The target is an antitoxin Xre/MbcA/ParS-like toxin-binding domain-containing protein from Tistrella.

Target sequence, possibly a single domain: MEPTAHVRIRHSGRILARAAEVFGSREGAERWLQTPSPALDRHRPIDLLRTRRGRTLVETLLARLDYGVYV

Starting nanobody, numbered sequentially: QVQLQESGGGLVQPGGSLRLSCAASGFAIDVSLMGWFRQAPGKEREFVAASVQPRDRTNYADSVKGRFTISTDNAKNTVYLQMNSLNSGDTAVYYCAAGDALNFGSTSPKDFEYWGQGTQVTVSS

Here is the predicted structure of the unmutated complex.
Amino acid sequence: MEPTAHVRIRHSGRILARAAEVFGSREGAERWLQTPSPALDRHRPIDLLRTRRGRTLVETLLARLDYGVYV
Amino acid sequence: QVQLQESGGGLVQPGGSLRLSCAASGFAIDVSLMGWFRQAPGKEREFVAASVQPRDRTNYADSVKGRFTISTDNAKNTVYLQMNSLNSGDTAVYYCAAGDALNFGSTSPKDFEYWGQGTQVTVSS
Repeated sequence: MEPTAHVRIRHSGRILARAAEVFGSREGAERWLQTPSPALDRHRPIDLLRTRRGRTLVETLLARLDYGVYV
Repeated sequence: QVQLQESGGGLVQPGGSLRLSCAASGFAIDVSLMGWFRQAPGKEREFVAASVQPRDRTNYADSVKGRFTISTDNAKNTVYLQMNSLNSGDTAVYYCAAGDALNFGSTSPKDFEYWGQGTQVTVSS
């Protein structure tokens, strides 16, 4: 059985919260999740959240965006 | 279709100020690397300024630091370049450009995927 709707919502909610922290707004985070990214082979981040591997890729990308704050 | 439309160029006296606008469509500026480049006659296109929304980072060419300010209005999906204390060395066609936010820090035109048509800024008495 694929993850239930409430489990997907919880995983997406956690990633949305992290993205909102990095981008400084929920609106920007939501737009980013829906924007194809060259770093994700032009996939939208939101389309990768169904699998654990996809969520890890998205979280790694967010960490890379956040690391730019230190440099 | 991604489009970048610059406006606000013109003729200005030395020491004057001018604000350039870049209206973006087809993508959201708040998830992108936004930048300004300029090209004077006979010279290579050179980096002026760039910004990204993650942690509100900005970068400026040394020649414009303290005189130019890049800013954004996310509601209008528009990027601005405020240019103060203009001199003749600032005369150029100014281009708005967009790229991947992960390329922040690059000053190379090749790291910006989308470009506007340019707007002329002329500083003369």

All structures and effects here came from computational prediction, and none was measured.

R55Q with L102I gave an interface that was likely worse than that of the working design, at this point the starting nanobody. Binder Arg55 in CDR2 had formed a salt bridge with target Asp66, while Leu102 in CDR3 had rested against target Leu61, Arg64 and Leu65. Glutamine lacks the charge and isoleucine branches closer to the backbone, so either could have mattered. The mutant had no reliable pose.

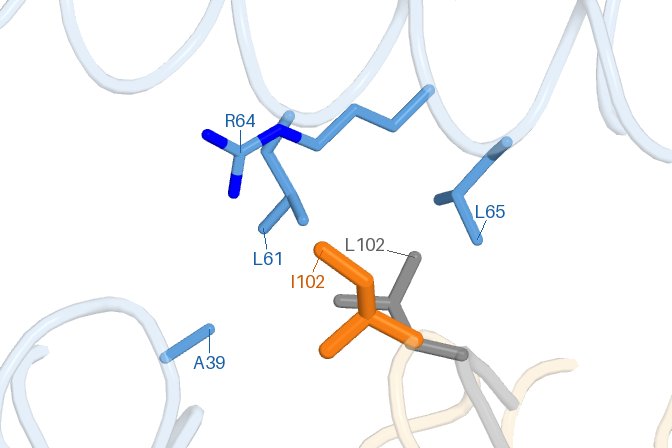
L102I near target Ala39, Leu61, Arg64 and Leu65, with the old side chain gray, the new one orange and target residues blue. Here and below, any dashes link polar atoms that lie close in one sampled model; the text counts only contacts that most of the models share.

Q53G with G105F was predicted to make the nanobody bind worse, and its placement was uncertain. Binder Gln53 had only grazed target Val22 and Phe23, and Gly105 had no consistent contact, so the contacts explained little. Adding or removing glycine may have altered the loop shapes.

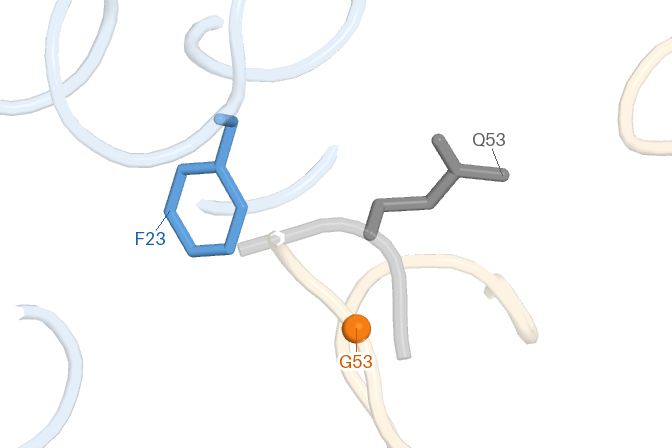
Q53G near target Phe23.

A28E with R57I was expected to weaken the complex. Binder Ala28 in CDR1 had touched target Arg31, and Arg57 in CDR2 had hydrogen-bonded to the backbone of target Leu65 and Gly68. Isoleucine's side chain cannot make those bonds, a possible reason the mutant found no convincing pose.

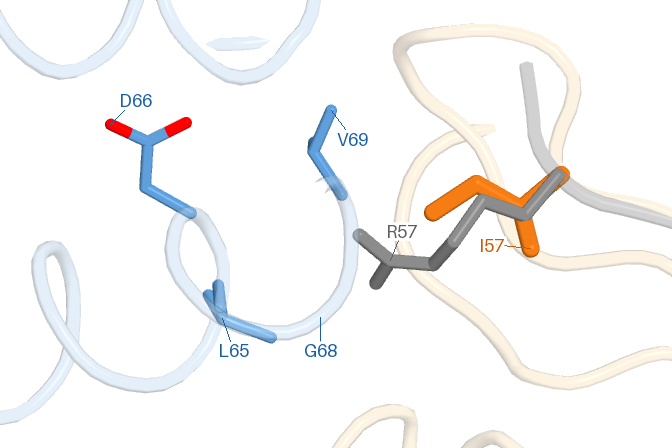
R57I laid onto the earlier design's pose, near target Leu65, Asp66, Gly68 and Val69.

After A28D, V31F and R55E, the modelled interface was plausibly less stable, with no dependable pose. Binder Val31 had nestled against target Phe23, Arg31, Trp32 and Thr35, where phenylalanine might be too bulky. Glu55 also replaced the partner of target Asp66 with a like charge.

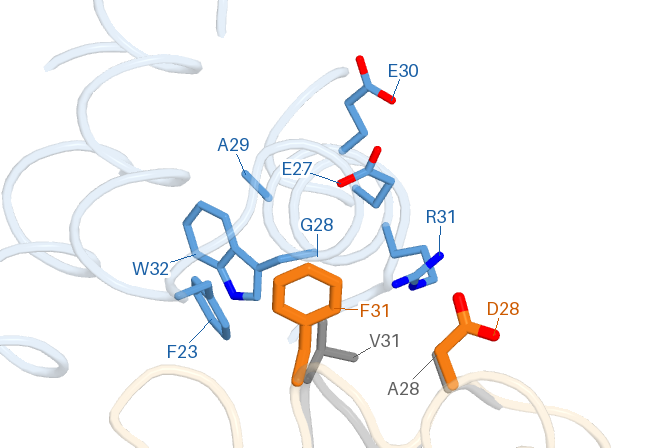
V31F and A28D laid onto the earlier design's pose, near target Phe23, Arg31 and Trp32.

With D30S and R57M, the nanobody was predicted to hold the target more weakly. Serine could not keep binder Asp30's salt bridge to target Arg31, and methionine offered arginine's length without its hydrogen-bond donors. Either loss might explain why the mutant could not be placed with confidence.

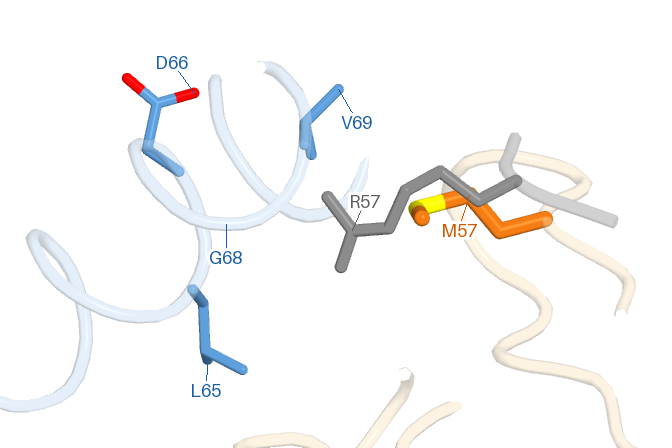
R57M near target Leu65, Asp66, Gly68 and Val69.

Carrying V31Y and A101R, the mutant was probably a weaker binder than the working design, and its predicted pose was unreliable. Tyrosine added a large ring at binder Val31's site against target Phe23 and Trp32. Arginine put a charge where binder Ala101 had brushed target Leu65. Crowding of this hydrophobic patch was one possible cause.

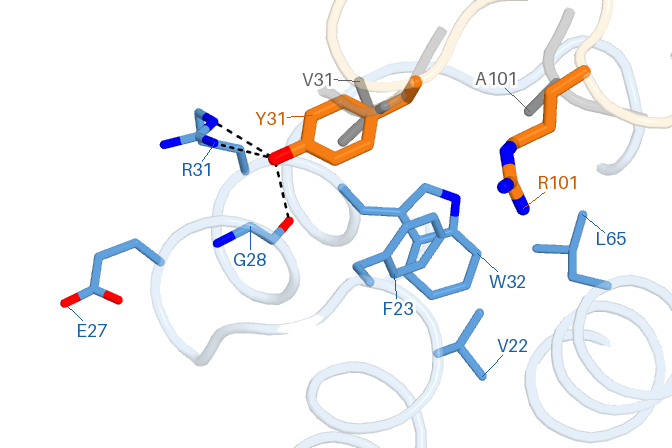
V31Y and A101R near target Val22, Phe23, Arg31, Trp32 and Leu65.

A28W, R55Q and R57Y together likely gave a poorer predicted interface. The mutant gave up both CDR2 arginines, which had engaged target Asp66 and the neighbouring backbone, and added bulk beside target Arg31. With no trustworthy pose, their separate effects were unclear.

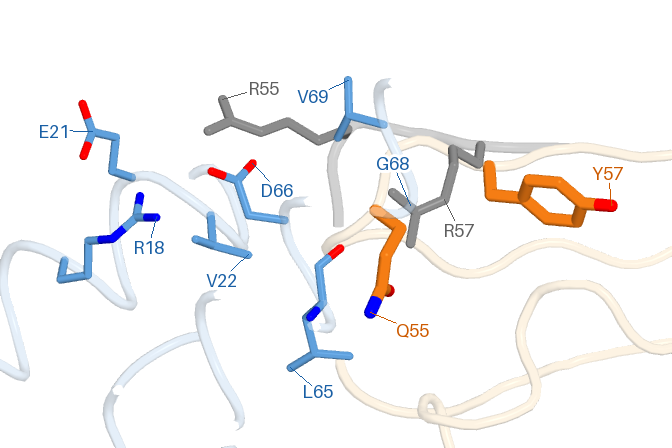
R55Q and R57Y laid onto the earlier design's pose, near target Val22, Leu65, Asp66 and Gly68.

R55E with L102D made predicted binding worse and left the pose unresolved. One new carboxylate replaced the binder arginine facing target Asp66, and the other replaced the leucine against target Leu61 and Leu65. Charge repulsion and the cost of burying an acid were both plausible penalties.

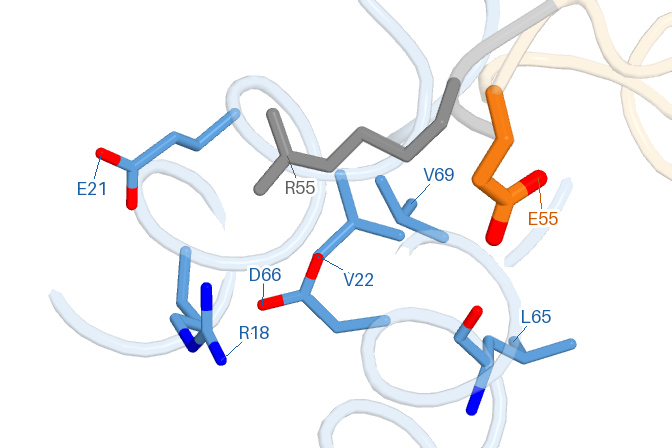
R55E laid onto the earlier design's pose, near target Arg18, Glu21, Val22 and Asp66.

R55I with D100S was expected to loosen the complex, and no firm pose emerged. Binder Asp100 had leaned on target Pro38, which the smaller serine might reach less well. Isoleucine removed binder Arg55's charge clash with target Arg18, but also its salt bridge to Asp66, perhaps the more valuable interaction.

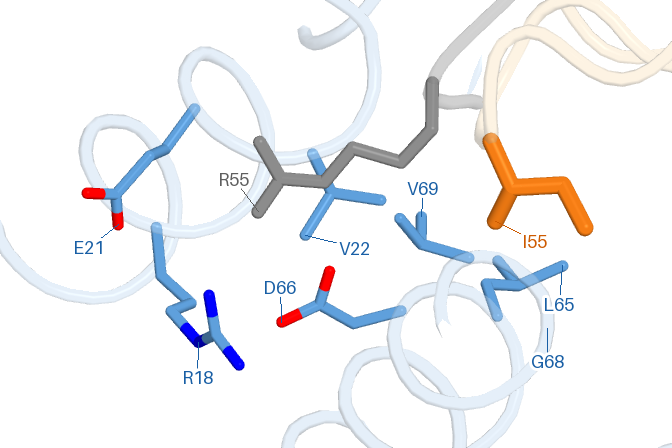
R55I laid onto the earlier design's pose, near target Arg18, Val22, Asp66 and Val69.

After R57H and A101L, the modelled interface was plausibly more stable, and this mutant became the working design. Binder His57 kept the hydrogen bonds to the backbone of target Leu65 and Gly68, though it lost contact with Val69. Where alanine had just reached target Leu65, binder Leu101 lay against Phe23, Trp32 and Leu65. Filling that hydrophobic patch was an attractive explanation, although the substitutions were not tested separately. Binder Asp100 also gained a hydrogen bond to the backbone of target Ala39, while binder Val31 lost Phe23.

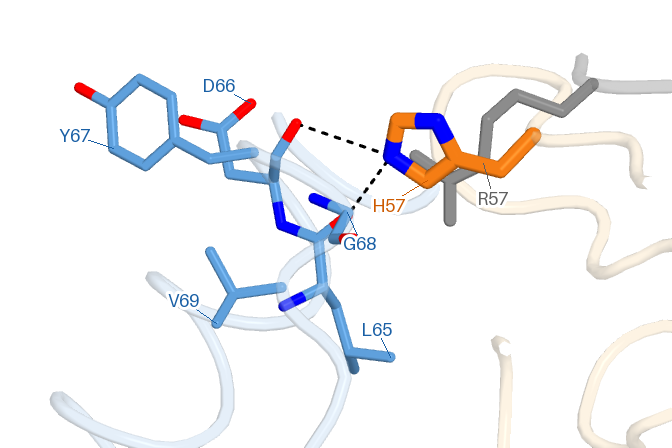
R57H near target Leu65, Asp66, Tyr67, Gly68 and Val69.

With H57R and N103A, the target was predicted to be held far more tightly, and both were carried forward. The restored binder Arg57 hydrogen-bonded to the backbone of target Leu65 and Asp66, and it both bonded to and lay against Tyr70, which histidine had not done. Binder Asn103 had skimmed Tyr70, whereas Ala103 made no lasting contact. Trimming it may have let the arginine reach the tyrosine, since the starting Arg57 had not. The gain came despite binder Asp100 losing hydrogen bonds to target Ser37 and Ala39.

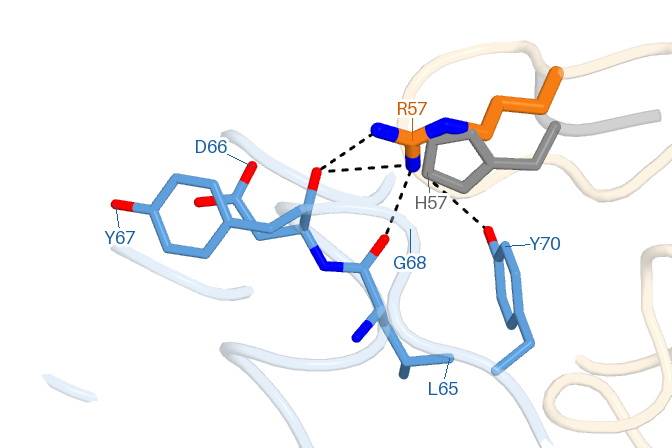
H57R near target Leu65, Asp66, Tyr67, Gly68 and Tyr70.

Carrying D100E and F112Y, the mutant was probably a weaker binder in the model than the working design. Binder Glu100 still touched target Pro38, and neither aromatic residue at binder position 112 engaged the target steadily. However, binder Arg57 lost its hydrogen bond to target Tyr70, suggesting an indirect disturbance.

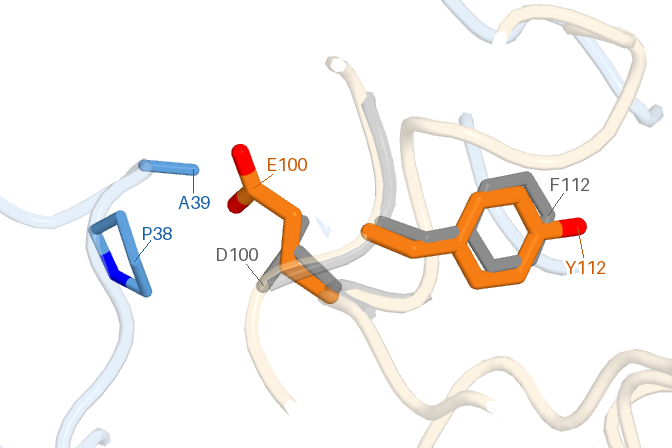
D100E and F112Y near target Pro38 and Ala39.

D100E with D111N likely gave a worse predicted interface than the working design's. Glu100 again kept target Pro38. Binder Asn111 gained a hydrogen bond to target Tyr70 that aspartate had lacked, but binder Arg57 lost both its bond and its packing there, apparently a poor trade. D100E, common to both mutants, was the natural suspect.

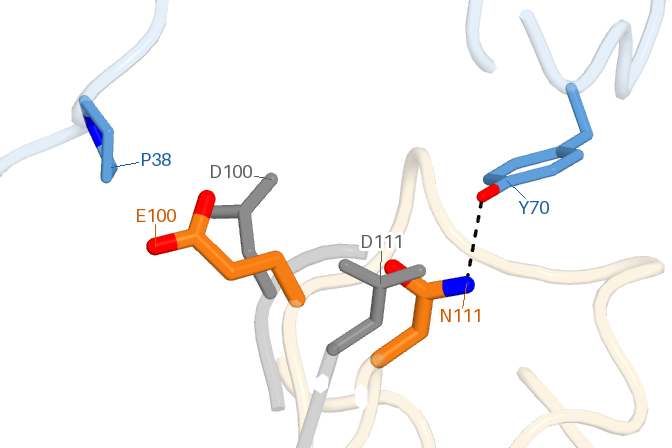
D100E and D111N near target Pro38 and Tyr70.

S32R, D111N and F112Y made the nanobody bind better in the prediction, and this became the working design. Binder Arg32 just reached target Thr35, where serine had made no steady contact, and Asn111 and Tyr112 had no regular partner on the target. Binder Ala28 lost target Arg31, and binder Leu102 lost Tyr70, so the contacts did not explain the gain. That D111N and F112Y were tolerated here added to the suspicion of D100E.

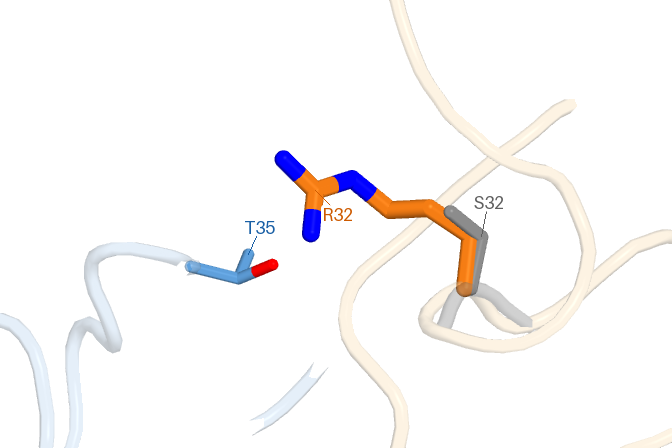
S32R near target Thr35.

V31E, R57V and L102M were expected to weaken the complex greatly, and no credible pose remained. Glutamate put a charge where binder Val31 had met target Arg31, Trp32 and Thr35. Valine could not reproduce Arg57's hydrogen bonds. Methionine replaced a leucine that had fitted against target Leu61, Arg64 and Leu65 and bonded through its backbone to Val71. Any of these could have contributed.

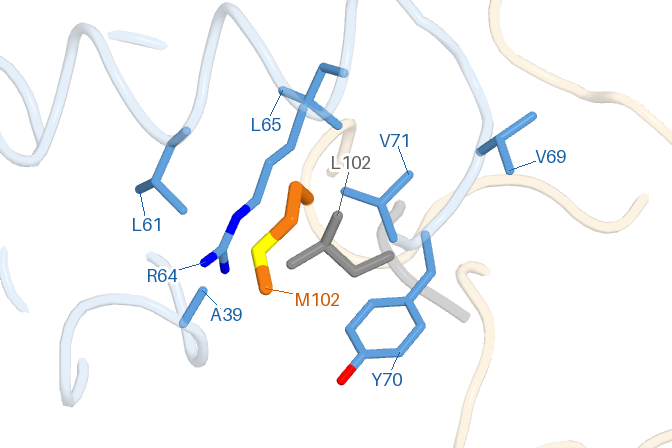
L102M near target Leu61, Arg64, Leu65 and Val71.

After R57K and L102N, the modelled interface was plausibly far less stable. Binder Lys57 kept the bond to target Leu65's backbone and touched Gly68, but lost the Asp66 backbone and Tyr70, suggesting that charge alone could not replace arginine's broad, flat head. The polar Asn102 only grazed target Ala39, Leu61, Arg64 and Leu65, and the backbone bond to Val71 disappeared.

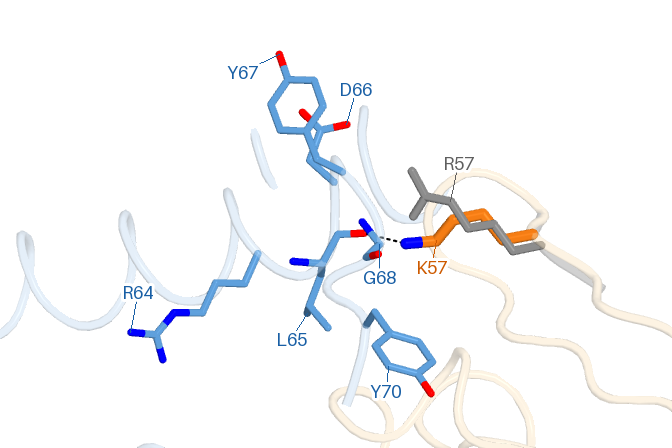
R57K near target Leu65, Asp66, Gly68 and Tyr70.

The best design overall carried S32R, A101L, N103A, D111N and F112Y. It had a confidently modelled interface and was predicted to bind far better than the starting nanobody.

Final sequence: QVQLQESGGGLVQPGGSLRLSCAASGFAIDVRLMGWFRQAPGKEREFVAASVQPRDRTNYADSVKGRFTISTDNAKNTVYLQMNSLNSGDTAVYYCAAGDLLAFGSTSPKNYEYWGQGTQVTVSS

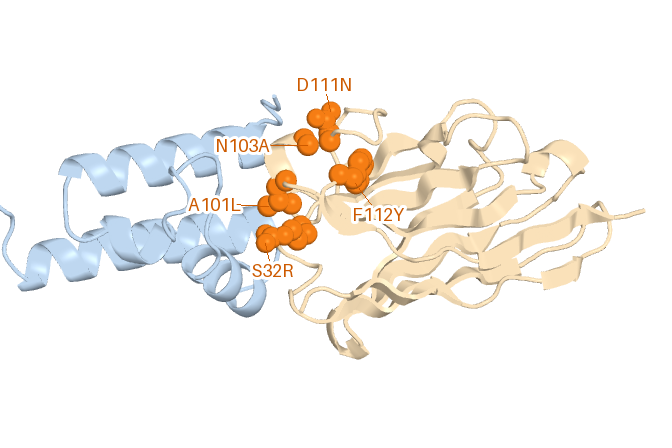
The whole final complex, with the target pale blue, the binder pale orange and side chains that differ from the start as orange spheres.

For this target, the predictions favored a hydrophobic centre with polar anchors around it. At the centre, binder Leu101 and Leu102 covered target Phe23, Leu61, Arg64 and Leu65, supported by binder Pro54 on Phe23, Val31 on Trp32 and Phe104 on Tyr70. The anchors were binder Asp30 for target Arg31, Arg55 for Asp66, and Arg57 for the Leu65–Asp66 backbone and Tyr70. Aspartate at binder position 100, against target Pro38, and a small residue at 103 went with the best results.

The predictions disfavored mutants with aromatic or acidic residues at binder position 31, arginine at 101, glutamate at 100, replacements for Asp30, Arg55 or Leu102, or nonpolar residues, tyrosine or lysine at 57. Every mutant combined substitutions, so these single-position preferences remain inferences.